Side-chain replacements in a minibinder against phosphoglycerate mutase

The target was phosphoglycerate mutase from Actinomycetota.

Target sequence: MKIFVVRHASAVERFLWDGDDSERPIDEKGVNQSSLIAQYFSTIQISSIFSSMAVRCQQTIWPTARQSGIQVELSDSLFEGSTRQTGDLIEKLLKTENTGSYPILCSHGDVISELIRSLTLSGMQTPKGKGFAKASIWELIFSDGRIEKGFYHESHLN

Starting binder sequence: MDLFEYFVKSFFAMFKQSGLPMEIFLKELKKLEKKIKKSKGNKKKEKKPFREFYRRFWYDYIRNA

Co-folded model of the target and the binder:
């Protein structure tokens, strides 16, 4: 069983955004990063896509959703500060039989860093290192409902 | 910082990615330029047109496309 976890792409600087932070959008760099994320998923079969309510998360995964023909499901479990609820969502998804197609979770840096730390303490091997850069992708591989390994991927722009 | 250049670049990139007709972009850009002229010299309102532009663009056009 595989689950993919994506951190939202580069966003408009907080000091440049005078509105609700949950509506703060991705910036030009983030738009380019969202296309690279879709390219990463272009050869992967996707079963479902979950996103934080934050607009920057939705915008980050939008090109992937459009490419795959899958509607984005908004989840409070993926919002900032919701690491426990993200863990609960992952446990729920692991109980669903998936053969050859996999869910994507799009969330925030605080959630992802805490999740990766917890999985590492549970024995996750990380052959390509660890990180949680904006627009990064974690490929999490579970065996018998237990974390086995995680592959970290950065969406690089020149 | 040139706010117009910064935000319009981001909006253009996102609009191009969406595949929506360029006429929509040009129409909304004209509206943005009008609102920027009205807010000239008002530091508290200088970012509001860009915020409204993004919200309308995302909620009215891209998310529903």
């Amino acid at each position: 069983m595989k689950i993919f976890v994506v951190r939202h792409a580069s966003a408009v600087e907080r000091f440049l955004w005078d509105g609700d932070d949950s509506e703060r959008p991705i910036d030009e760099k983030g738009v380019n990063q969202s296309s690279l994320i879709a390219q990463y998923f272009s050869t992967i079969q996707i079963s479902s896509i979950f996103s934080s309510m934050a607009v920057r998360c939705q915008q980050t995964i939008w090109p992937t959703a459009r490419q795959s023909g899958i509607q984005v499901e908004l989840s409070d479990s993926l919002f900032e500060g919701s690491t426990r609820q993200t863990g609960d969502l992952i446990e729920k998804l692991l109980k669903t039989e998936n053969t050859g197609s996999y869910p994507i979770l799009c969330s925030h840096g605080d959630v992802i860093s805490e999740l990766i730390r917890s999985l590492t303490l549970s024995g996750m091997q990380t052959p390509k290192g660890k990180g949680f850069a904006k627009a990064s992708i974690w490929e999490l591989i579970f065996s018998d409902g237990r974390i086995e390994k995680g592959f970290y991927h950065e969406s690089h722009l020149n | 910082m040139d706010l117009f250049e910064y935000f319009v670049k981001s909006f253009f990139a996102m609009f191009k990615q969406s595949g929506l007709p360029m006429e929509i972009f040009l129409k909304e850009l004209k509206k943005l330029e009008k609102k920027i002229k009205k807010s000239k010299g008002n530091k508290k309102k200088e970012k509001k047109p860009f915020r409204e532009f993004y919200r309308r663009f995302w909620y009215d056009y891209i998310r529903n496309a």

All structures described here were computed models of the binder with its target, so every binding outcome is a prediction and not a measurement.

The first mutant, M to L at position 14, was predicted to diminish binding relative to the starting sequence. In the binder's first helix, M14 had rested against target V31 and Q59, whereas leucine reached only V31. The shorter, branched side chain may have fitted this surface less well than flexible methionine. The starting sequence remained the parent sequence.

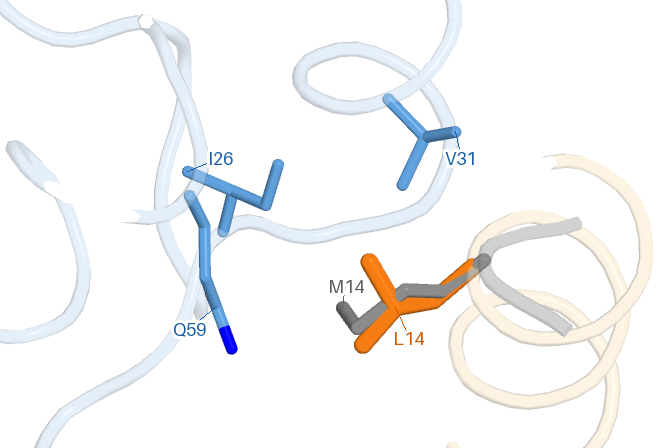
M to L at binder position 14, with the old side chain in gray, the new one in orange and target I26, V31 and Q59 in blue. Here and below, any dashes link polar atoms that lie close in one sampled model; only those that persist from model to model count as bonds in the text.

Combining Q to G at position 17, R to K at position 51 and R to Y at position 55 greatly reduced predicted binding. Binder Q17 had hydrogen-bonded to target S34, S35 and the V31 backbone, while R51 and R55, in the binder's third helix, had formed salt bridges with target D18 and E23, respectively. The mutant could not be placed reliably on the target, so disruption of these polar contacts was only a plausible cause.

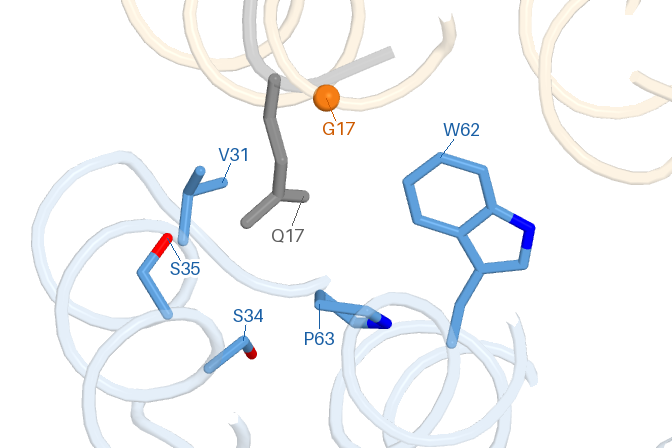
Q to G at binder position 17, with target V31, S34, S35, W62 and P63.

A mutant with K to D at position 47, R to N at position 51 and W to F at position 58 was predicted to diminish binding sharply. Binder position 47 lost its hydrogen bond to the target F15 backbone, position 51 its salt bridge with target D18, and position 58 its contact with target W62. Both the smaller ring and the loss of positive charge beside an acidic loop could have contributed.

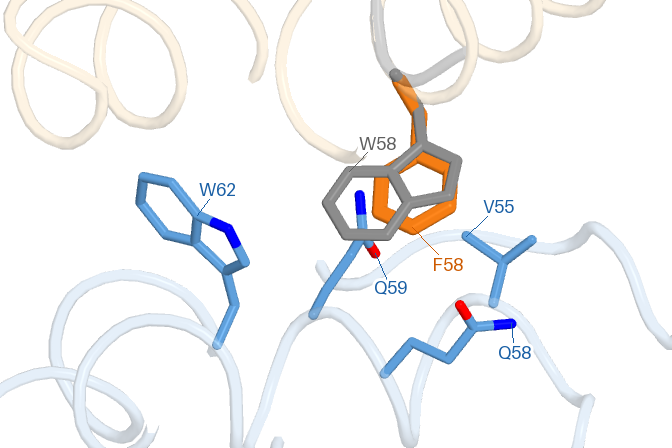
W to F at binder position 58, with target V55, Q58, Q59 and W62.

With M to W at position 14, K to N at position 47 and Y to F at position 54, predicted binding was much reduced. Binder W14 touched target V31 but not Q59, and N47 hydrogen-bonded to target L16 and D18 in place of F15. Binder F54 kept target P25 but exchanged W17 for V55 and Q59. Contacts also shifted elsewhere, and no single replacement could be blamed.

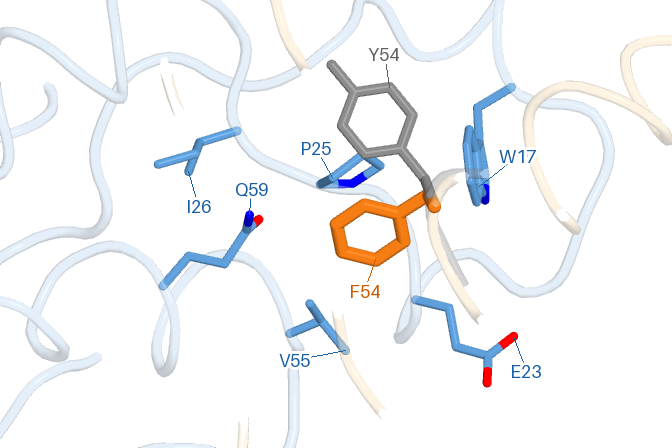
Y to F at binder position 54, with target W17, P25, V55 and Q59.

The replacements Q to D at position 17, K to R at position 47 and K to R at position 48 together reduced predicted binding substantially. Binder D17 kept only the hydrogen bond to target S35, suggesting that aspartate was too short to reproduce glutamine's network; it also lacks the amide needed to donate a hydrogen bond. Binder R47 still lay against target L16 but lost the bond to the F15 backbone, while position 48 stayed peripheral.

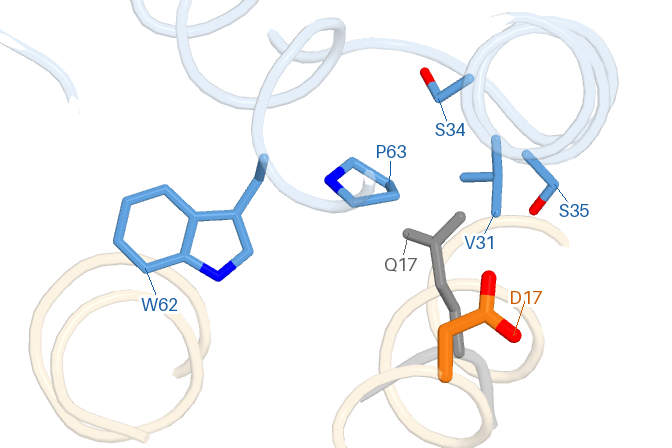
Q to D at binder position 17, with target V31, S34, S35 and P63.

On its own, K to Y at position 48 was predicted to diminish binding. Both side chains only grazed target D18, so the contacts did not explain the result. Removing a positive charge near an acidic surface was one possible cause.

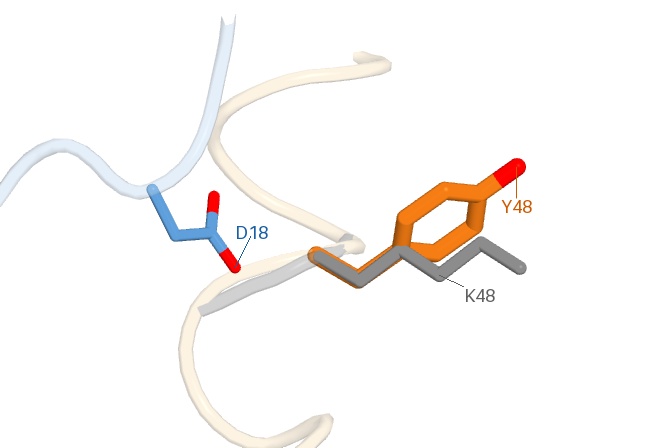
K to Y at binder position 48, with target D18.

The mutant carrying S to Q at position 10, Y to F at position 54 and I to L at position 62 was predicted to boost binding. Binder Q10 preserved the hydrogen bond to the target E28 backbone, and neighboring binder K9 gained a salt bridge with that glutamate. Without the tyrosine hydroxyl, binder F54 touched target V55 and Q59 as well as W17 and P25. Binder L62 met target W62 through a backbone hydrogen bond instead of packing. These gains may have outweighed the contacts lost by binder M14 and Q17, although no replacement could be credited alone. This mutant became the parent sequence.

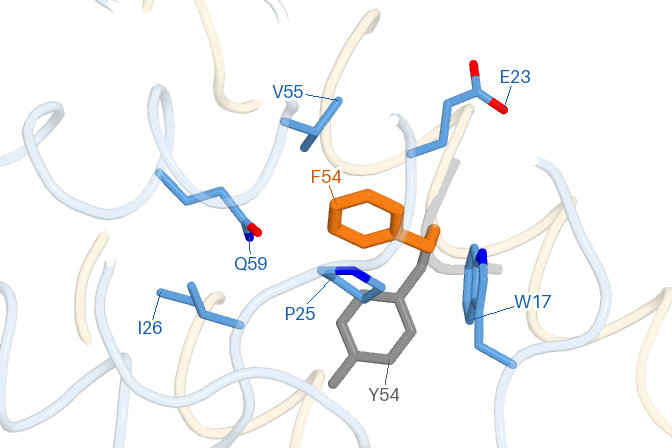
Y to F at binder position 54, with target W17, P25, V55 and Q59.

After F to S at position 54, predicted binding was essentially unchanged. Serine retained only target W17, giving up P25, V55 and Q59. Among other shifts, binder Y6 and M14 picked up target V12 and V31, respectively, which may have compensated. An aromatic ring here therefore appeared dispensable, though the parent sequence kept F54.

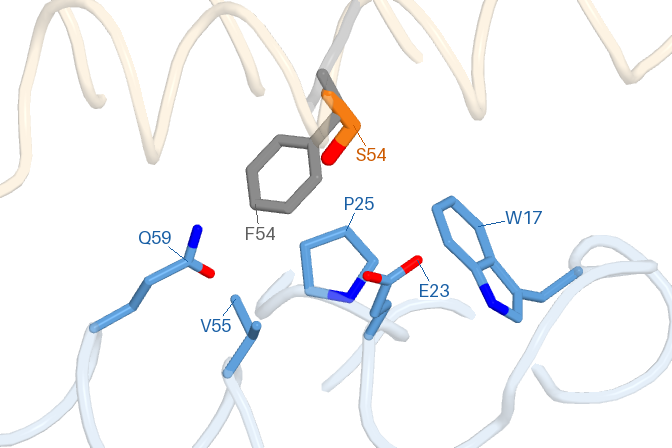
F to S at binder position 54, with target W17, P25, V55 and Q59.

Introducing D to K at position 2, Q to N at position 10 and F to Y at position 54 reduced predicted binding. Binder position 2 had no lasting target contact in either form, and N10 made the same contacts as Q10. Binder Y54 hydrogen-bonded to target Q59 but left W17 and V55. Its hydroxyl may have repositioned the ring unfavorably, but lost packing alone was a weak explanation, given that serine had been tolerated.

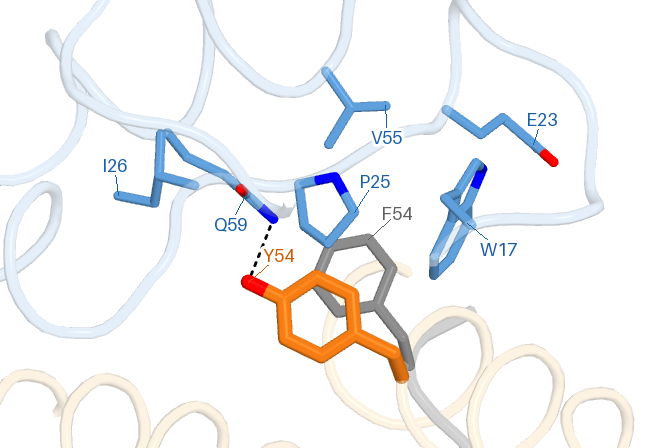
F to Y at binder position 54, with target W17, P25, V55 and Q59.

Together, K to H at position 9, Q to H at position 10 and R to K at position 55 were predicted to diminish binding greatly. Binder H10 kept the hydrogen bond to the target E28 backbone, and K55 kept the salt bridge with target E23. The clearest loss was at binder position 9, where the shorter, mostly neutral histidine no longer paired with target E28. That may have mattered most, although it was not tested separately.

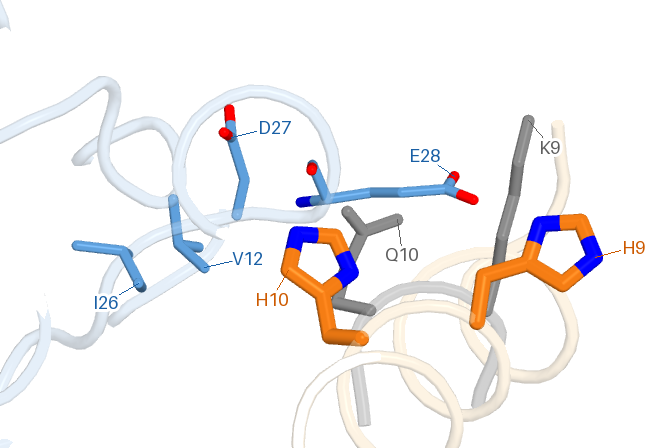
Q to H at binder position 10 and K to H at position 9, with target V12, I26, D27 and E28.

For K to F at position 47, predicted binding was reduced. The ring still lay against target L16 and D18, but the hydrogen bond to the target F15 backbone disappeared, and binder F54 lost target V55 and Q59. Nonpolar contact apparently could not substitute for the lysine amine at this site.

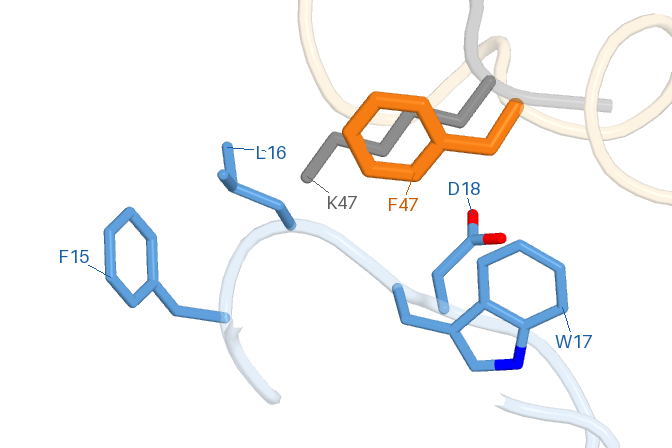
K to F at binder position 47, with target F15, L16, W17 and D18.

A mutant combining F to L at position 7, Q to T at position 10 and Y to W at position 59 showed a large reduction in predicted binding. Binder F7 had spanned target V12, L16 and W17, while leucine reached only V12. Binder T10 retained the contacts of Q10, but K9 and A13 lost theirs with target E28. New packing between binder W59 and target V55 seemingly did not make up for these losses along the first helix.

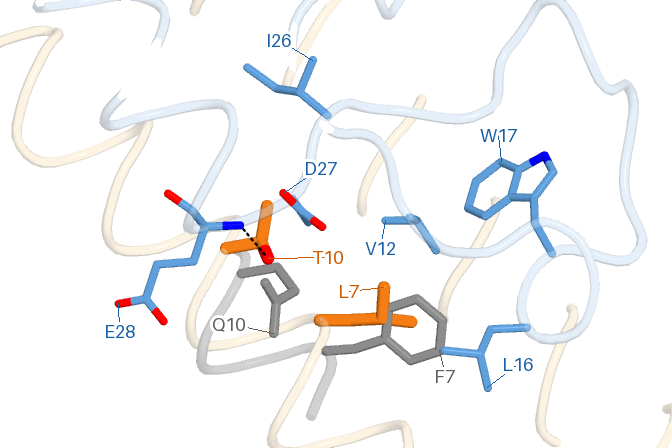
F to L at binder position 7 and Q to T at position 10, with target V12, L16, W17, D27 and E28.

The single replacement W to Q at position 58 was predicted to diminish binding severely. The binder's tryptophan had covered V55, Q58, Q59 and W62 along a target helix, and glutamine touched only V55. With nothing else replaced, this was good evidence that the broad indole ring supplied packing that a smaller, polar side chain could not.

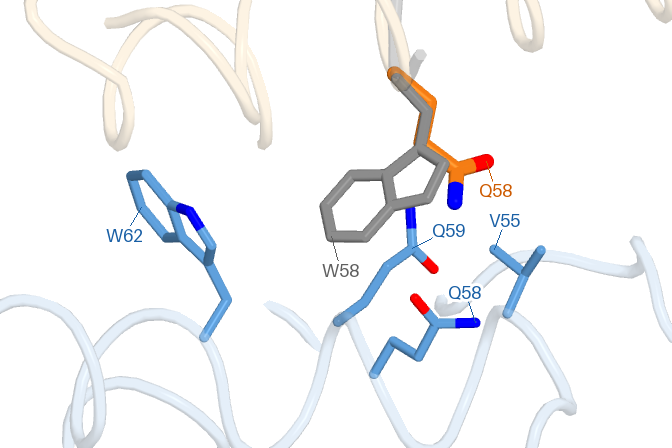
W to Q at binder position 58, with target V55, Q58, Q59 and W62.

Changing A to L at position 13 reduced predicted binding. Leucine touched target E28 and V31 just as alanine had, but binder Q17, a helical turn away, lost its contacts with target V31 and its hydrogen bond to S34. Despite some new packing elsewhere, the added bulk probably kept the glutamine from seating properly.

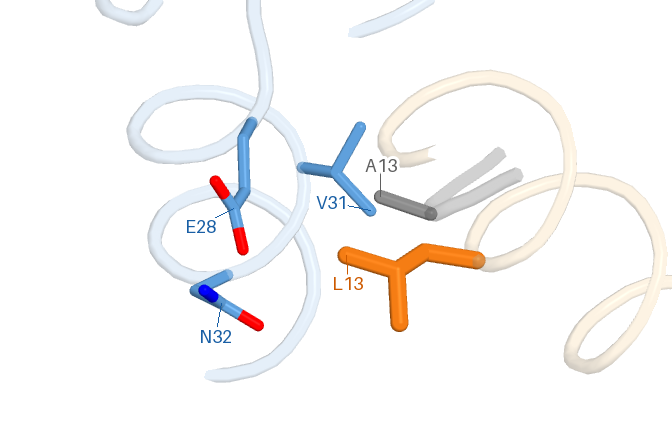
A to L at binder position 13, with target E28, V31 and N32.

Tested alone, F to L at position 7 was predicted to diminish binding. Leucine again kept target V12 but lost L16 and W17. Binder L3 came into contact with target L16, while binder K47 lost both L16 and its bond to the target F15 backbone. The larger phenylalanine seemed to cover this hydrophobic patch better and to support the contacts around it.

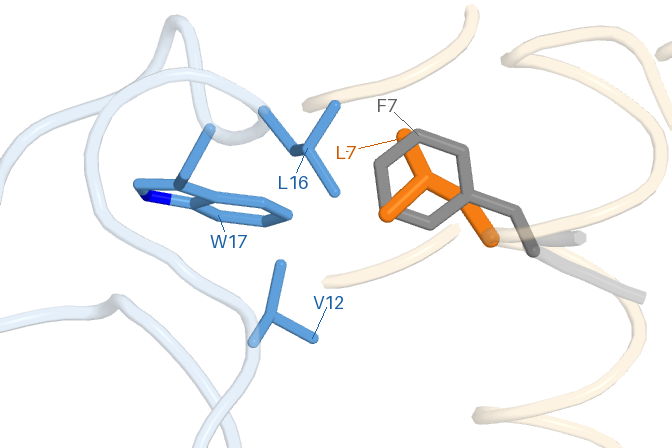
F to L at binder position 7, with target V12, L16 and W17.

With Q to N at position 10, K to L at position 47 and F to Y at position 54, predicted binding was greatly reduced. No dependable arrangement of the complex emerged, so the new contacts were unknown. A leucine side chain could not have made the hydrogen bond from binder K47 to target F15, but the other replacements had also appeared in an earlier unfavorable mutant.

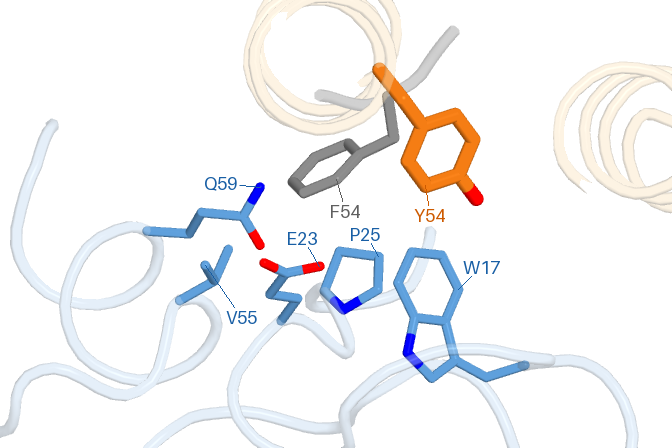
F to Y at binder position 54, with target W17, E23, P25, V55 and Q59.

The combination of M to A at position 1, K to N at position 47 and R to W at position 51 was predicted to diminish binding strongly. Binder position 1 made no stable target contact either way, and N47 only brushed target L16. Binder W51 spread over target V12, L16, W17 and D18 and hydrogen-bonded to the L16 backbone, but the salt bridge to D18 was gone, as was that between binder K9 and target E28. Extra packing apparently did not offset the lost polar interactions.

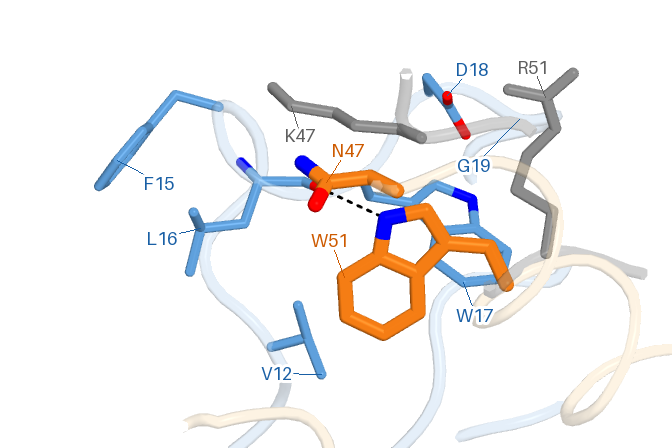
R to W at binder position 51 and K to N at position 47, with target V12, F15, L16, W17 and D18.

Following F to L at position 57, predicted binding was improved. Neither side chain made persistent contact with the target, so the interface offered no direct explanation. Leucine may have altered how the binder's third helix settled around F54 and W58. The replacement was carried into the parent sequence.

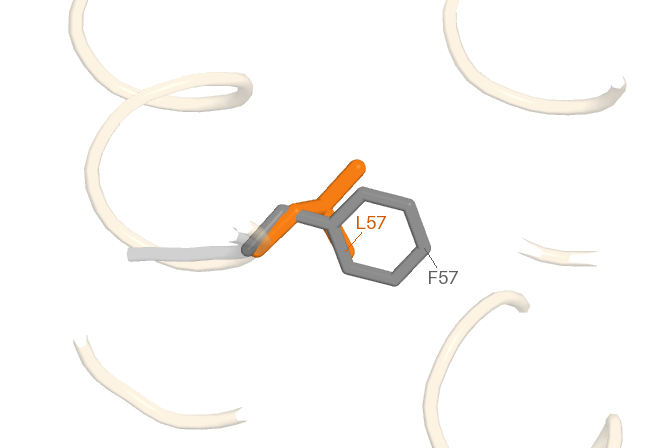
F to L at binder position 57, with no target residue near enough to be shown.

The mutant with S to Y at position 18 was predicted to diminish binding. Binder S18 had made a backbone hydrogen bond to target R66, whereas tyrosine hydrogen-bonded to target Q59 and lay against Q59 and W62. Meanwhile, binder Q17 and L62 lost their contacts with target W62, and binder W58 lost target Q58. The large ring may have crowded neighbors that were already well placed, and it was not retained.

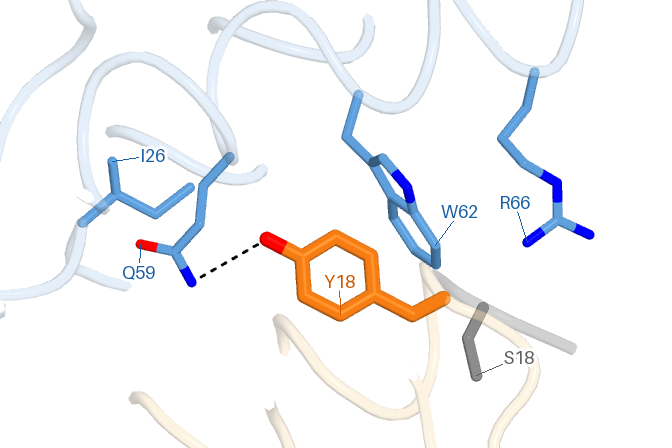
S to Y at binder position 18, with target I26, Q59, W62 and R66.

The best design overall carried S to Q at position 10, Y to F at position 54, F to L at position 57 and I to L at position 62. Its predicted binding was greatly improved over the starting sequence, and its interface was modeled with confidence.

Final binder sequence: MDLFEYFVKQFFAMFKQSGLPMEIFLKELKKLEKKIKKSKGNKKKEKKPFREFFRRLWYDYLRNA

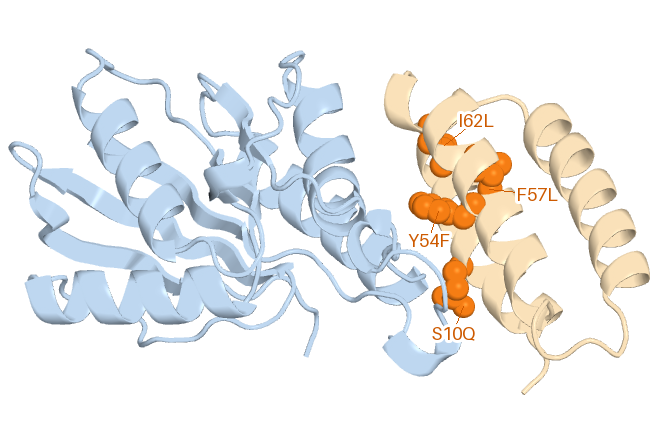
The whole final complex, with the target in pale blue, the binder in pale orange and the side chains that differ from the start as orange spheres.

For this target, the predictions favored aromatic side chains at two binder positions: W58 against the target helix bearing V55, Q58, Q59 and W62, and F7 at the hydrophobic patch around target L16. They also favored binder K47 reaching the target F15 backbone, and flexible M14 near target V31. Single replacements supported each of these choices. Evidence from combined replacements pointed, less firmly, to a long neutral amide at binder position 17 for target V31, S34 and S35, and to positive charges at binder positions 9, 51 and 55, opposite target E28, D18 and E23, respectively.

Binder Q10, F54 and L62 were favored as a set, although position 54 tolerated serine, and leucine was preferred to phenylalanine at position 57, outside the direct interface. The predictions argued against bulky side chains at binder positions 13 and 18, smaller ones at positions 7 and 58, and aromatic rings in place of the lysines at positions 47 and 48. New packing generally did not help predicted binding when established hydrogen bonds or salt bridges were lost along the way.